# Side-chain edits in a minibinder against a CapD-like protein

The target, a bacterial polysaccharide biosynthesis protein with a CapD-like domain, presents a chemically mixed site. Aromatic and aliphatic side chains lie among acidic and basic ones, on a surface that is part helix and part loop. A binder must cover the nonpolar patches while compensating any polar groups it takes away from water.

Target sequence: MILPWWPPPPNGWWTRGTCCLRRRSKGSIGVPESFDLLDREPISFGGNPAFFCGQDVLVTGAAGTIGSALVRALRTAGVSVCGVDRRSADEVDSQGDLCDAAFLRGVLAGHSVIFHAAALKHVDRAELDPDLAWRINRDLVRDICDARQLGSRLLFVSTDKAAFPLGVMGQSKREAEGIVQGNGEQGPALVVRFPNILGSSDSVLPIWANQMSSDQPLTLTDPEATRWFLTESEAIDLLLAVCARGESGGIHVPQLGDSVSMADLLHRFLASHQRPDHPVKITGLRPGEKQHEVLFEHPPGRPSKISGVGLDQVDSEA

Starting binder, 65 residues: MKTFTLTDSQYEAYLNFLKSVEYIEETYKNKEQAEEYKKLLTESFIKNLKHFEDDGPPKHIVKID

Structure prediction before any mutation:
């Protein structure tokens, strides 16, 4: 009814009478906004929440870092959104277990857009309980793919750890990517691989802040380790862009420049708190962790229609 | 060395496992470190083999160290 505001993204978003007032992005609550820490310029992927106005949006994992920020951005834009998580939070409209078939069918009903961000994301927890990791990260994705409305749009939030996976978390997510890639007959079925999100609740910045305030050494796994990072604002921009304009069956990967030295990030963190001499402890990489994360299994990938986003694929010679 | 007979889905996962082994061999210059990571990856693959789809009879014969 109100979907066809053409031309398509980023300038062709649909508008209903109740559709979004444009709002500037704002930093995540309680997380330092810091391109100073990343030592780079912001990246724009051209995400626009107005594309989703007039649609009924479901966000799974709505109590997590990505899910909660996405729910807030969609609500601010006036989009009809239902946040789902087993935990309670202001961003959770329906609390329950997505692994419960009746609950899952109930929350999927009536939603034309699904951002699936719920996952067992901790590498260590996945190794300790692999059956649960496979149930949440792979089997739930299959259940969503099977039960979602015909014609609905599905975005699966995957991880850079699915590229050359070394452990259960990455392996289960990689298998889920394949299920989504094969689900295009049900409706657009999109995959995006996220790198680390700077300042997420279970990441190094909160950990270092707590260690520093407790007079403990800051822990660093490996002085040679590198990672790619997005800010929360960039992550939401990417989600909106890929969900609106991505290629069904594609594995979308943000094209980030240089990876970040974790030692350099730690030193910039300490400098920003005026504690350059605070002690550091090297703990070593854990099983399933890479020294250097990988974004593309098939570099350089293929350009996508979305600025700053590539597709991780091989030309069809196999 | 152990011999497995894999379903189609397990075999596809095995091919991906081999790509990860190749990535380790190409990326990790320290031979001792590379061997450790290959062992961890191999153990993880074998441990999780049951989680791939049961999409027909096992018919792909492979050897996994």
């Amino acid at each position: 009814m109100i979907l066809p505001w053409w031309p398509p993204p980023p300038n062709g978003w649909w508008t209903r009478g109740t559709c979004c007032l444009r709002r500037r992005s704002k930093g995540s609550i309680g997380v330092p906004e810091s391109f100073d820490l990343l030592d780079r310029e912001p990246i724009s992927f051209g995400g626009n929440p107005a594309f989703f106005c007039g649609q009924d949006v479901l966000v799974t994992g709505a109590a997590g870092t990505i899910g909660s920020a996405l729910v807030r951005a969609l609500r601010t834009a006036g989009v009809s959104v239902c946040g789902v998580d087993r935990r309670s939070a202001d961003e959770v409209d329906s609390q329950g277990d997505l692994c419960d078939a009746a609950f899952l069918r109930g929350v999927l009903a009536g939603h034309s857009v699904i951002f699936h961000a719920a996952a067992l994301k901790h590498v260590d927890r996945a190794e300790l309980d692999p059956d649960l990791a496979w149930r949440i990260n792979r089997d739930l994705v299959r259940d969503i793919c099977d039960a979602r409305q015909l014609g609905s749009r599905l975005l699966f939030v995957s991880t850079d750890k699915a590229a050359f996976p070394l452990g259960v978390m990455g392996q289960s997510k990689r298998e889920a990517e394949g299920i989504v890639q094969g689900n295009g007959e049900q409706g657009p079925a999109l995959v995006v691989r996220f790198p680390n999100i700077l300042g997420s609740s279970d990441s190094v910045l909160p950990i270092w802040a707590n260690q520093m305030s407790s007079d403990q050494p800051l822990t660093l796994t490996d002085p040679e380790a590198t990672r790619w990072f997005l800010t929360e604002s960039e992550a939401i921009d990417l989600l909106l862009a890929v969900c609106a304009r991505g290629e069904s069956g594609g594995i979308h990967v943000p094209q980030l420049g240089d990876s970040v030295s974790m030692a350099d990030l730690l030193h910039r963190f300490l400098a920003s708190h005026q504690r350059p001499d605070h002690p550091v402890k090297i703990t070593g990489l854990r099983p399933g962790e890479k020294q250097h994360e990988v974004l593309f299994e098939h570099p350089p990938g293929r350009p996508s229609k979305i600025s700053g986003v590539g597709l991780d694929q091989v030309d069809s010679e196999a | 060395m152990k011999t497995f007979t894999l379903t189609d889905s397990q075999y596809e996962a095995y091919l991906n496992f081999l790509k990860s082994v190749e990535y380790i061999e190409e990326t990790y210059k320290n031979k001792e470190q590379a061997e450790e990571y290959k062992k961890l990856l191999t153990e993880s693959f074998i441990k999780n083999l049951k989680h791939f789809e049961d999409d027909g009879p096992p018919k792909h014969i492979v050897k996994i160290d």

All structures and binding changes here come from a computational model assessing predicted interfaces; none is measured.

## 1. Variant F52K

Binder F52, in the loop after helix 2, rests against target W134 and E175. Our model estimates that F52K diminishes binding.

The variant cannot be placed reliably on the target, so its contacts are unknown. A flexible, charged lysine is probably a poor substitute for a flat ring beside tryptophan, even with a glutamate nearby. The starting design remains the running best.

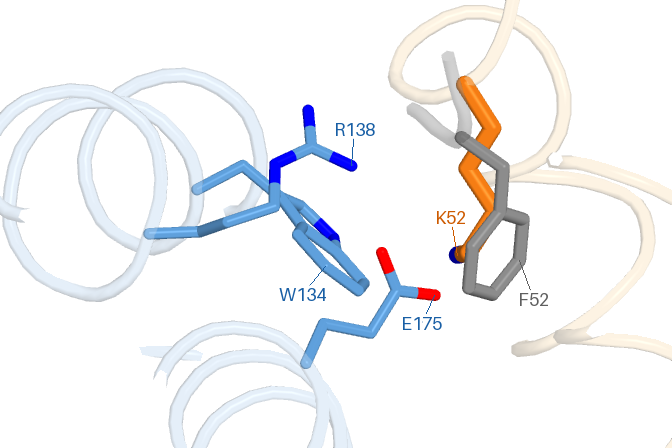
Binder edit F52K, with the old side chain in gray, the new one in orange, and target W134, R138 and E175 in blue. Only one of the repeated predictions is pictured each time, with dashes for its possible hydrogen bonds; the discussion ignores those that don't recur across predictions.

## 2. Variant S20G, E53I

S20G removes a helix 1 side chain that grazes target F164 and P165, while E53I replaces a binder loop residue that forms a salt bridge with target R142. The variant's predicted grip on the target loosens.

No dependable bound structure emerges. Glycine may destabilize the helix, and isoleucine cannot pair with arginine's charge, but the effects cannot be separated. Neither edit is kept.

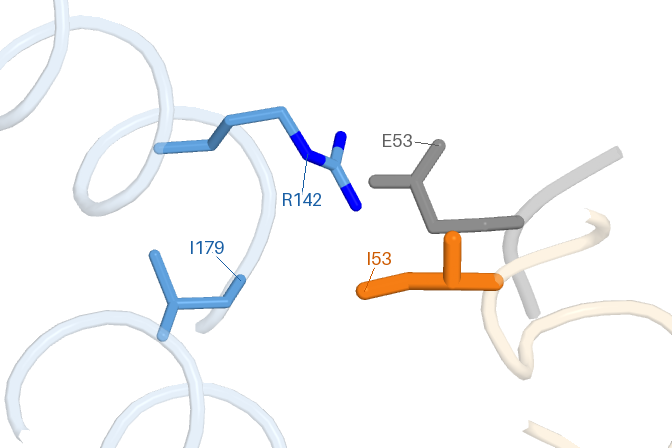
Binder edit E53I with target R142 and I179.

## 3. Variant L40F

Binder L40, on helix 2, lies against target P287. Incorporating L40F is predicted to boost affinity.

F40 meets target E127 and G288. Elsewhere, binder Y23 gains contact with target K290, and binder Y28 and Y37 form hydrogen bonds to the target backbone at E289 and L285, respectively. The larger ring plausibly fills the space between a target helix and loop, settling the neighboring tyrosines against that loop. This variant becomes the running best.

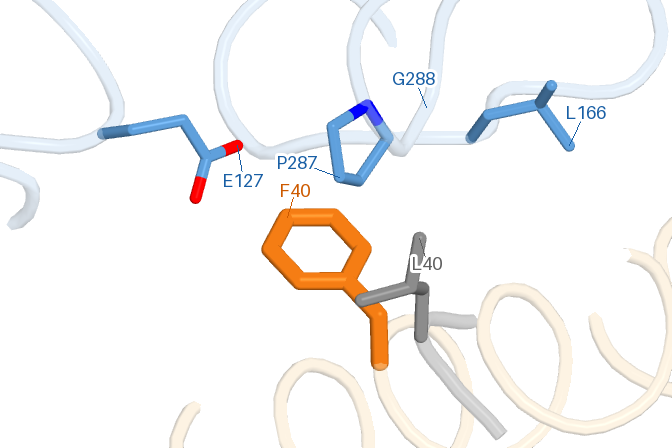
Binder edit L40F with target E127, L166, P287 and G288.

## 4. Variant N16W

Binder N16, on helix 1, forms a hydrogen bond with target R174. Our model estimates that N16W weakens binding relative to the running best.

The tryptophan lies against target R174 and E297, but the hydrogen bond is gone. Among these charged residues, added bulk apparently does not repay the loss of a polar partner. N16 stays.

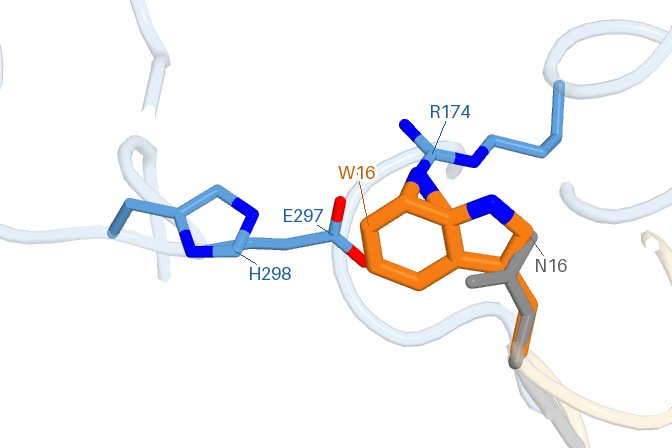
Binder edit N16W with target R174, E297 and H298.

## 5. Variant K47F, H51K

Both edits fall on binder helix 2. K47 only brushes target P130, whereas H51 contacts target W134, hydrogen-bonds to D131 and uses its own backbone to bond with R138. The modelled grip of this variant loosens sharply.

Its position on the target is uncertain. Losing the well-connected histidine ring seems the likelier cause, although the new phenylalanine may contribute. Both edits are dropped.

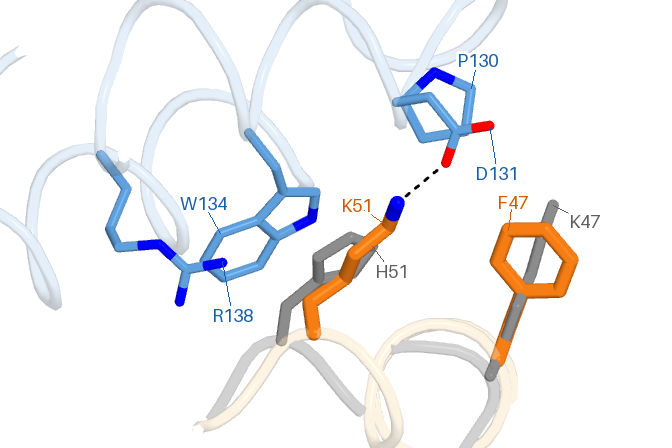
Binder edits H51K and K47F with target P130, D131, W134 and R138.

## 6. Variant Y23L

Binder Y23, on helix 1, nestles against target F164, K290 and V294 and hydrogen-bonds to the backbone of H292. Incorporating Y23L is expected to reduce affinity.

The model yields no trustworthy arrangement of the complex. Leucine is hydrophobic but shorter and lacks a hydroxyl, so it probably cannot reproduce tyrosine's combination of packing and hydrogen bonding. The running best keeps Y23.

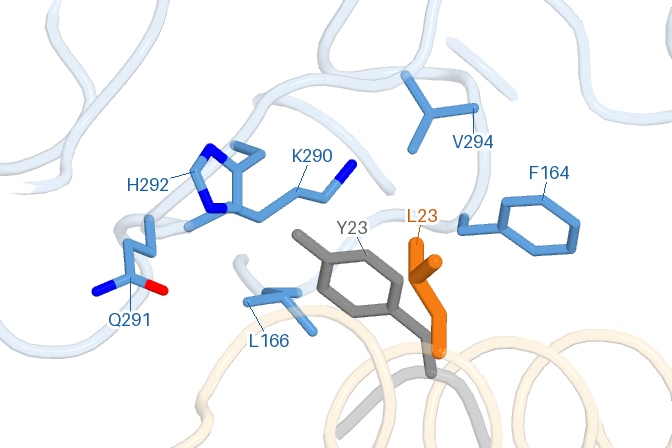
Binder edit Y23L with target F164, L166, K290, Q291, H292 and V294.

## 7. Variant F40D, N48E

On binder helix 2, F40 contacts target E127 and G288, and N48 both touches and hydrogen-bonds to target W134. Our model estimates that F40D and N48E together greatly diminish binding.

The new contacts cannot be assigned with confidence. Aspartate gives up the ring's packing and may repel target E127, while glutamate may be costly to bury beside W134. Either could account for the loss, and neither is retained.

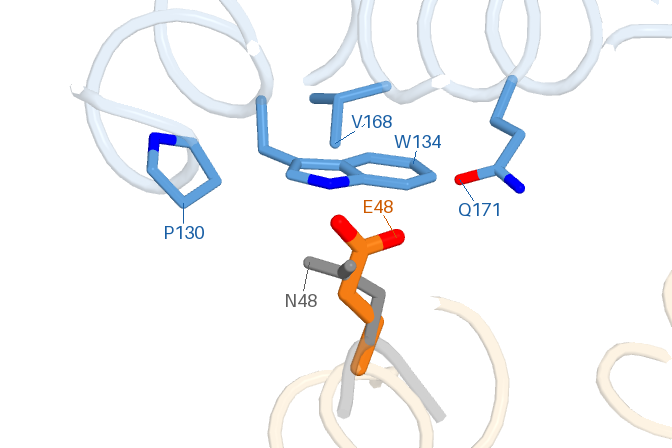
Binder edit N48E, with the variant laid onto the earlier design's pose, beside target P130, W134, V168 and Q171.

## 8. Variant K29N, F52Y

These edits alter binder loops, where K29 has no persistent target contact and F52 rests on target W134 and E175. The variant's predicted grip tightens substantially.

Y52 keeps the same partners, and N29 also lacks a persistent contact. Binder Y28 shifts its hydrogen bond from the backbone of target E289 to that of H292, while binder Y37 gains contact with target L166 and a bond to the E289 backbone. Binder K19 and Y23 lose contact with target F164 and K290, respectively.

These exchanges do not clearly explain so large a gain. Tyrosine preserves the ring that lysine removed and adds a hydroxyl that may suit the polar surroundings, while asparagine may reshape its loop. Neither edit can be credited alone, and both enter the running best.

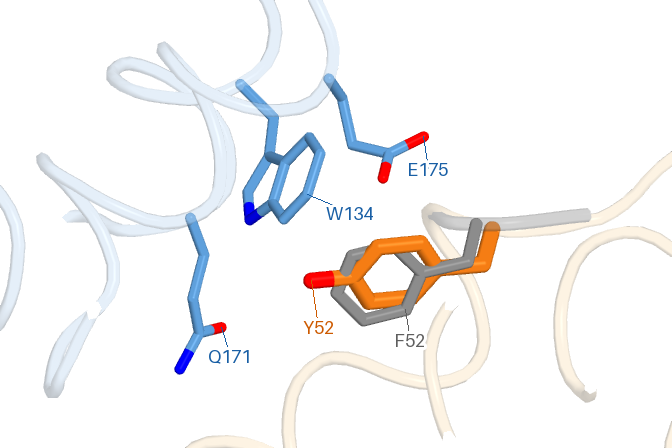
Binder edit F52Y with target W134, Q171 and E175.

## 9. Variant F45V

Binder F45, on helix 2, makes only glancing contact with target Q171. Incorporating F45V is predicted to lower affinity.

Valine touches Q171 just as lightly, but binder S20 loses contact with target F164, and binder Y37 with target K290. These indirect losses suggest that the phenylalanine helps hold the binder's helices in position. F45 is retained.

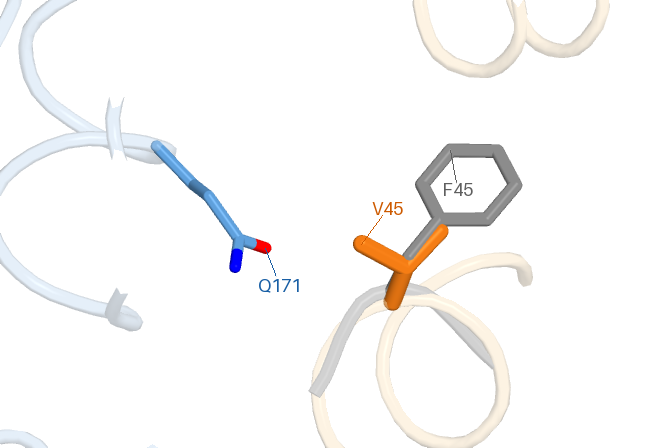
Binder edit F45V with target Q171.

## 10. Variant Y37Q, H51Y

On binder helix 2, Y37 lies against target L166 and K290 and hydrogen-bonds to the backbone of E289 and Q291. Binder H51 contacts target D131 and W134, with hydrogen bonds to D131 and, through its own backbone, R138. Our model estimates that Y37Q and H51Y together boost binding.

Q37 touches target P287 and bonds to the backbone of R286 and G288. Y51 preserves the histidine's interactions, adding contact with target P130 and a bond to the D131 backbone. Binder K19 and Y23 regain target F164 and K290. Binder Y28 gains contact with target L285 but loses its bonds to the Q291 and H292 backbone, and binder F40 leaves target L166.

Glutamine's amide plausibly suits the exposed loop backbone, while tyrosine, unlike the earlier lysine, extends the ring surface at position 51. Their separate contributions are unknown, and both are carried forward.

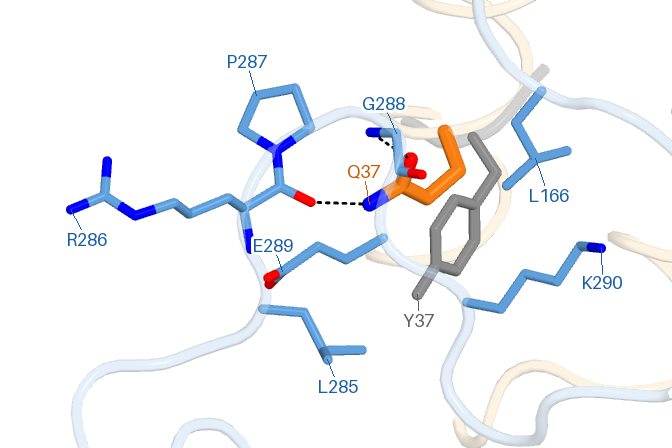
Binder edit Y37Q with target L166 and the loop from L285 to K290.

## 11. Variant I61T

Binder I61, on strand 2, makes no lasting contact with the target. The computed grip of the I61T variant neither tightens nor loosens appreciably.

Threonine likewise finds no steady partner, consistent with a position outside the interface. The running best is unchanged.

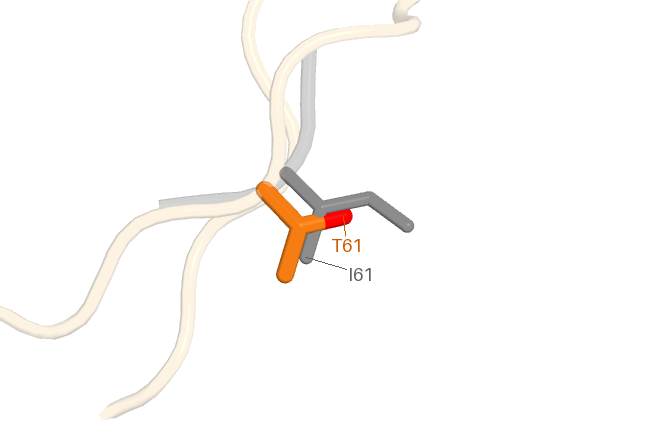
Binder edit I61T, with no target residue near enough to be drawn.

## 12. Variant Q37R, L41Y

On binder helix 2, Q37 touches target P287 and bonds to the R286 and G288 backbone, while L41 rests on target L166. Incorporating Q37R and L41Y is expected to reduce affinity.

R37 bonds to the target backbone at R286 and E289. Y41 contacts target L166, G167 and G288 and also bonds to the E289 backbone. Binder S20 reaches target L166, and binder Y28 and S44 gain bonds to the target's Q291 backbone and E127, respectively. However, binder N16 loses its bond to target R174, and binder Y23 and Y28 part from target K290 and L285.

The larger side chains may shift the binder, exchanging useful interactions for less valuable ones. Neither edit is kept.

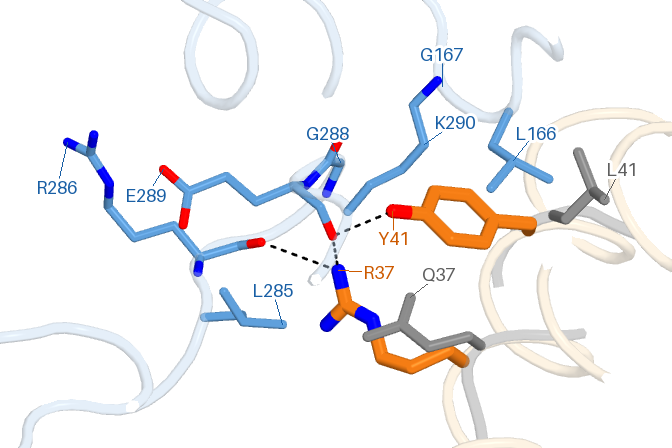
Binder edits Q37R and L41Y with target L166, G167, L285, R286, G288, E289 and K290.

## 13. Variant E53P

Binder loop residue E53 forms a salt bridge with target R142. Our model estimates that E53P leaves binding about the same.

Proline gives up the bridge and only skims target R138. The ion pair may be worth little, or a stiffer loop may offset its loss. The setback with S20G and E53I is therefore hard to blame on the missing bridge alone. E53 stays in the running best.

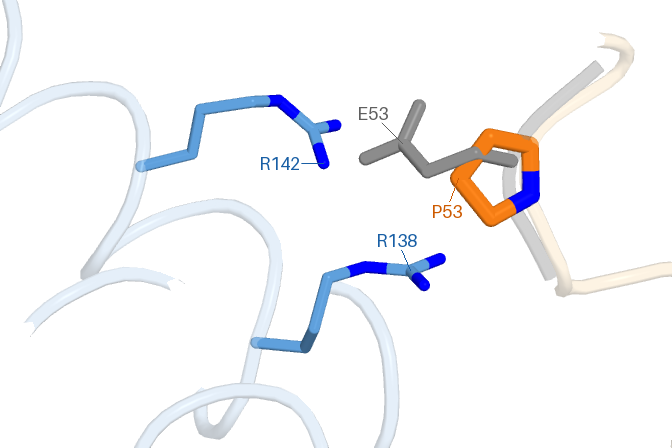
Binder edit E53P with target R138 and R142.

## 14. Variant S20V, K47N

Binder S20, on helix 1, now contacts target F164 and hydrogen-bonds to the P165 backbone, while binder K47, on helix 2, grazes target E127. The variant's predicted grip is essentially unchanged.

V20 sits against target F164 and P165, and N47 has no steady partner. Binder Q37 gains a bond to the target E289 backbone, but binder N16, K19 and Y28 lose their interactions with target R174, F164 and L285, respectively. Valine may replace serine's hydrogen bond with packing, which glycine could not offer. Neither edit is adopted.

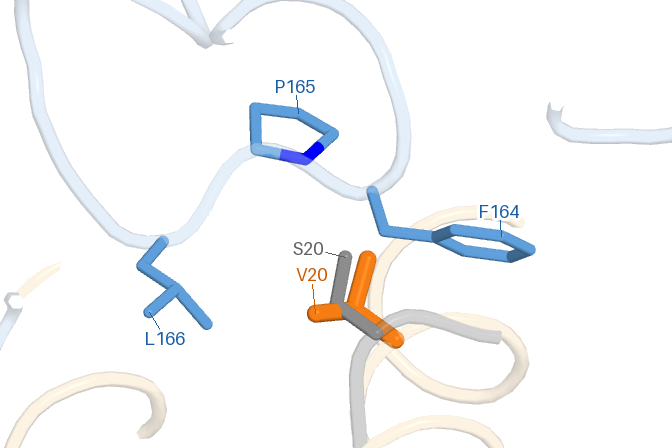
Binder edit S20V with target F164, P165 and L166.

## The final design and what the target favors

The overall best is variant 10, which carries K29N, Y37Q, L40F, H51Y and F52Y. It is predicted to bind far better than the starting design, and its interface is modelled with confidence.

Final sequence: MKTFTLTDSQYEAYLNFLKSVEYIEETYNNKEQAEEQKKFLTESFIKNLKYYEDDGPPKHIVKID

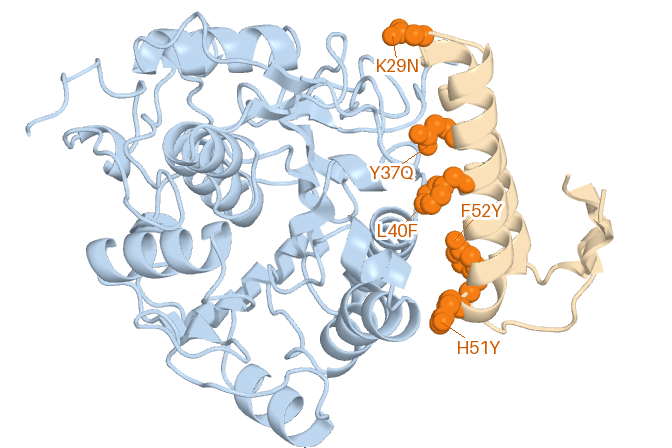
The final complex, with the target in pale blue, the binder in pale orange and side chains that differ from the start as orange spheres.

The predictions favor aromatic side chains at binder positions 51 and 52 around target W134, at 40 between target E127 and the P287–G288 loop, and at 23 against target F164, K290 and V294. Tyrosine is the preferred residue tried at 23, and phenylalanine at 40. The tyrosines at 51 and 52 are supported only by paired edits.

Neutral polar groups complement these rings. Binder N16 bonds to target R174, and binder Q37 and Y28 to the target's loop backbone. In the final complex, binder N29 also bonds to target E224 and Q291. Binder I24 and L41 cover target L166, and binder F45 probably supports the fold. Positions 20, 47, 53 and 61 each tolerate at least one substitution.

The predictions argue against shrinking binder residues 23 or 45, placing tryptophan at 16, combining G20 with I53, or enlarging Q37 and L41 together. They also disfavor every tested variant that replaces an interface ring with a charged side chain, whether at 40, 51 or 52.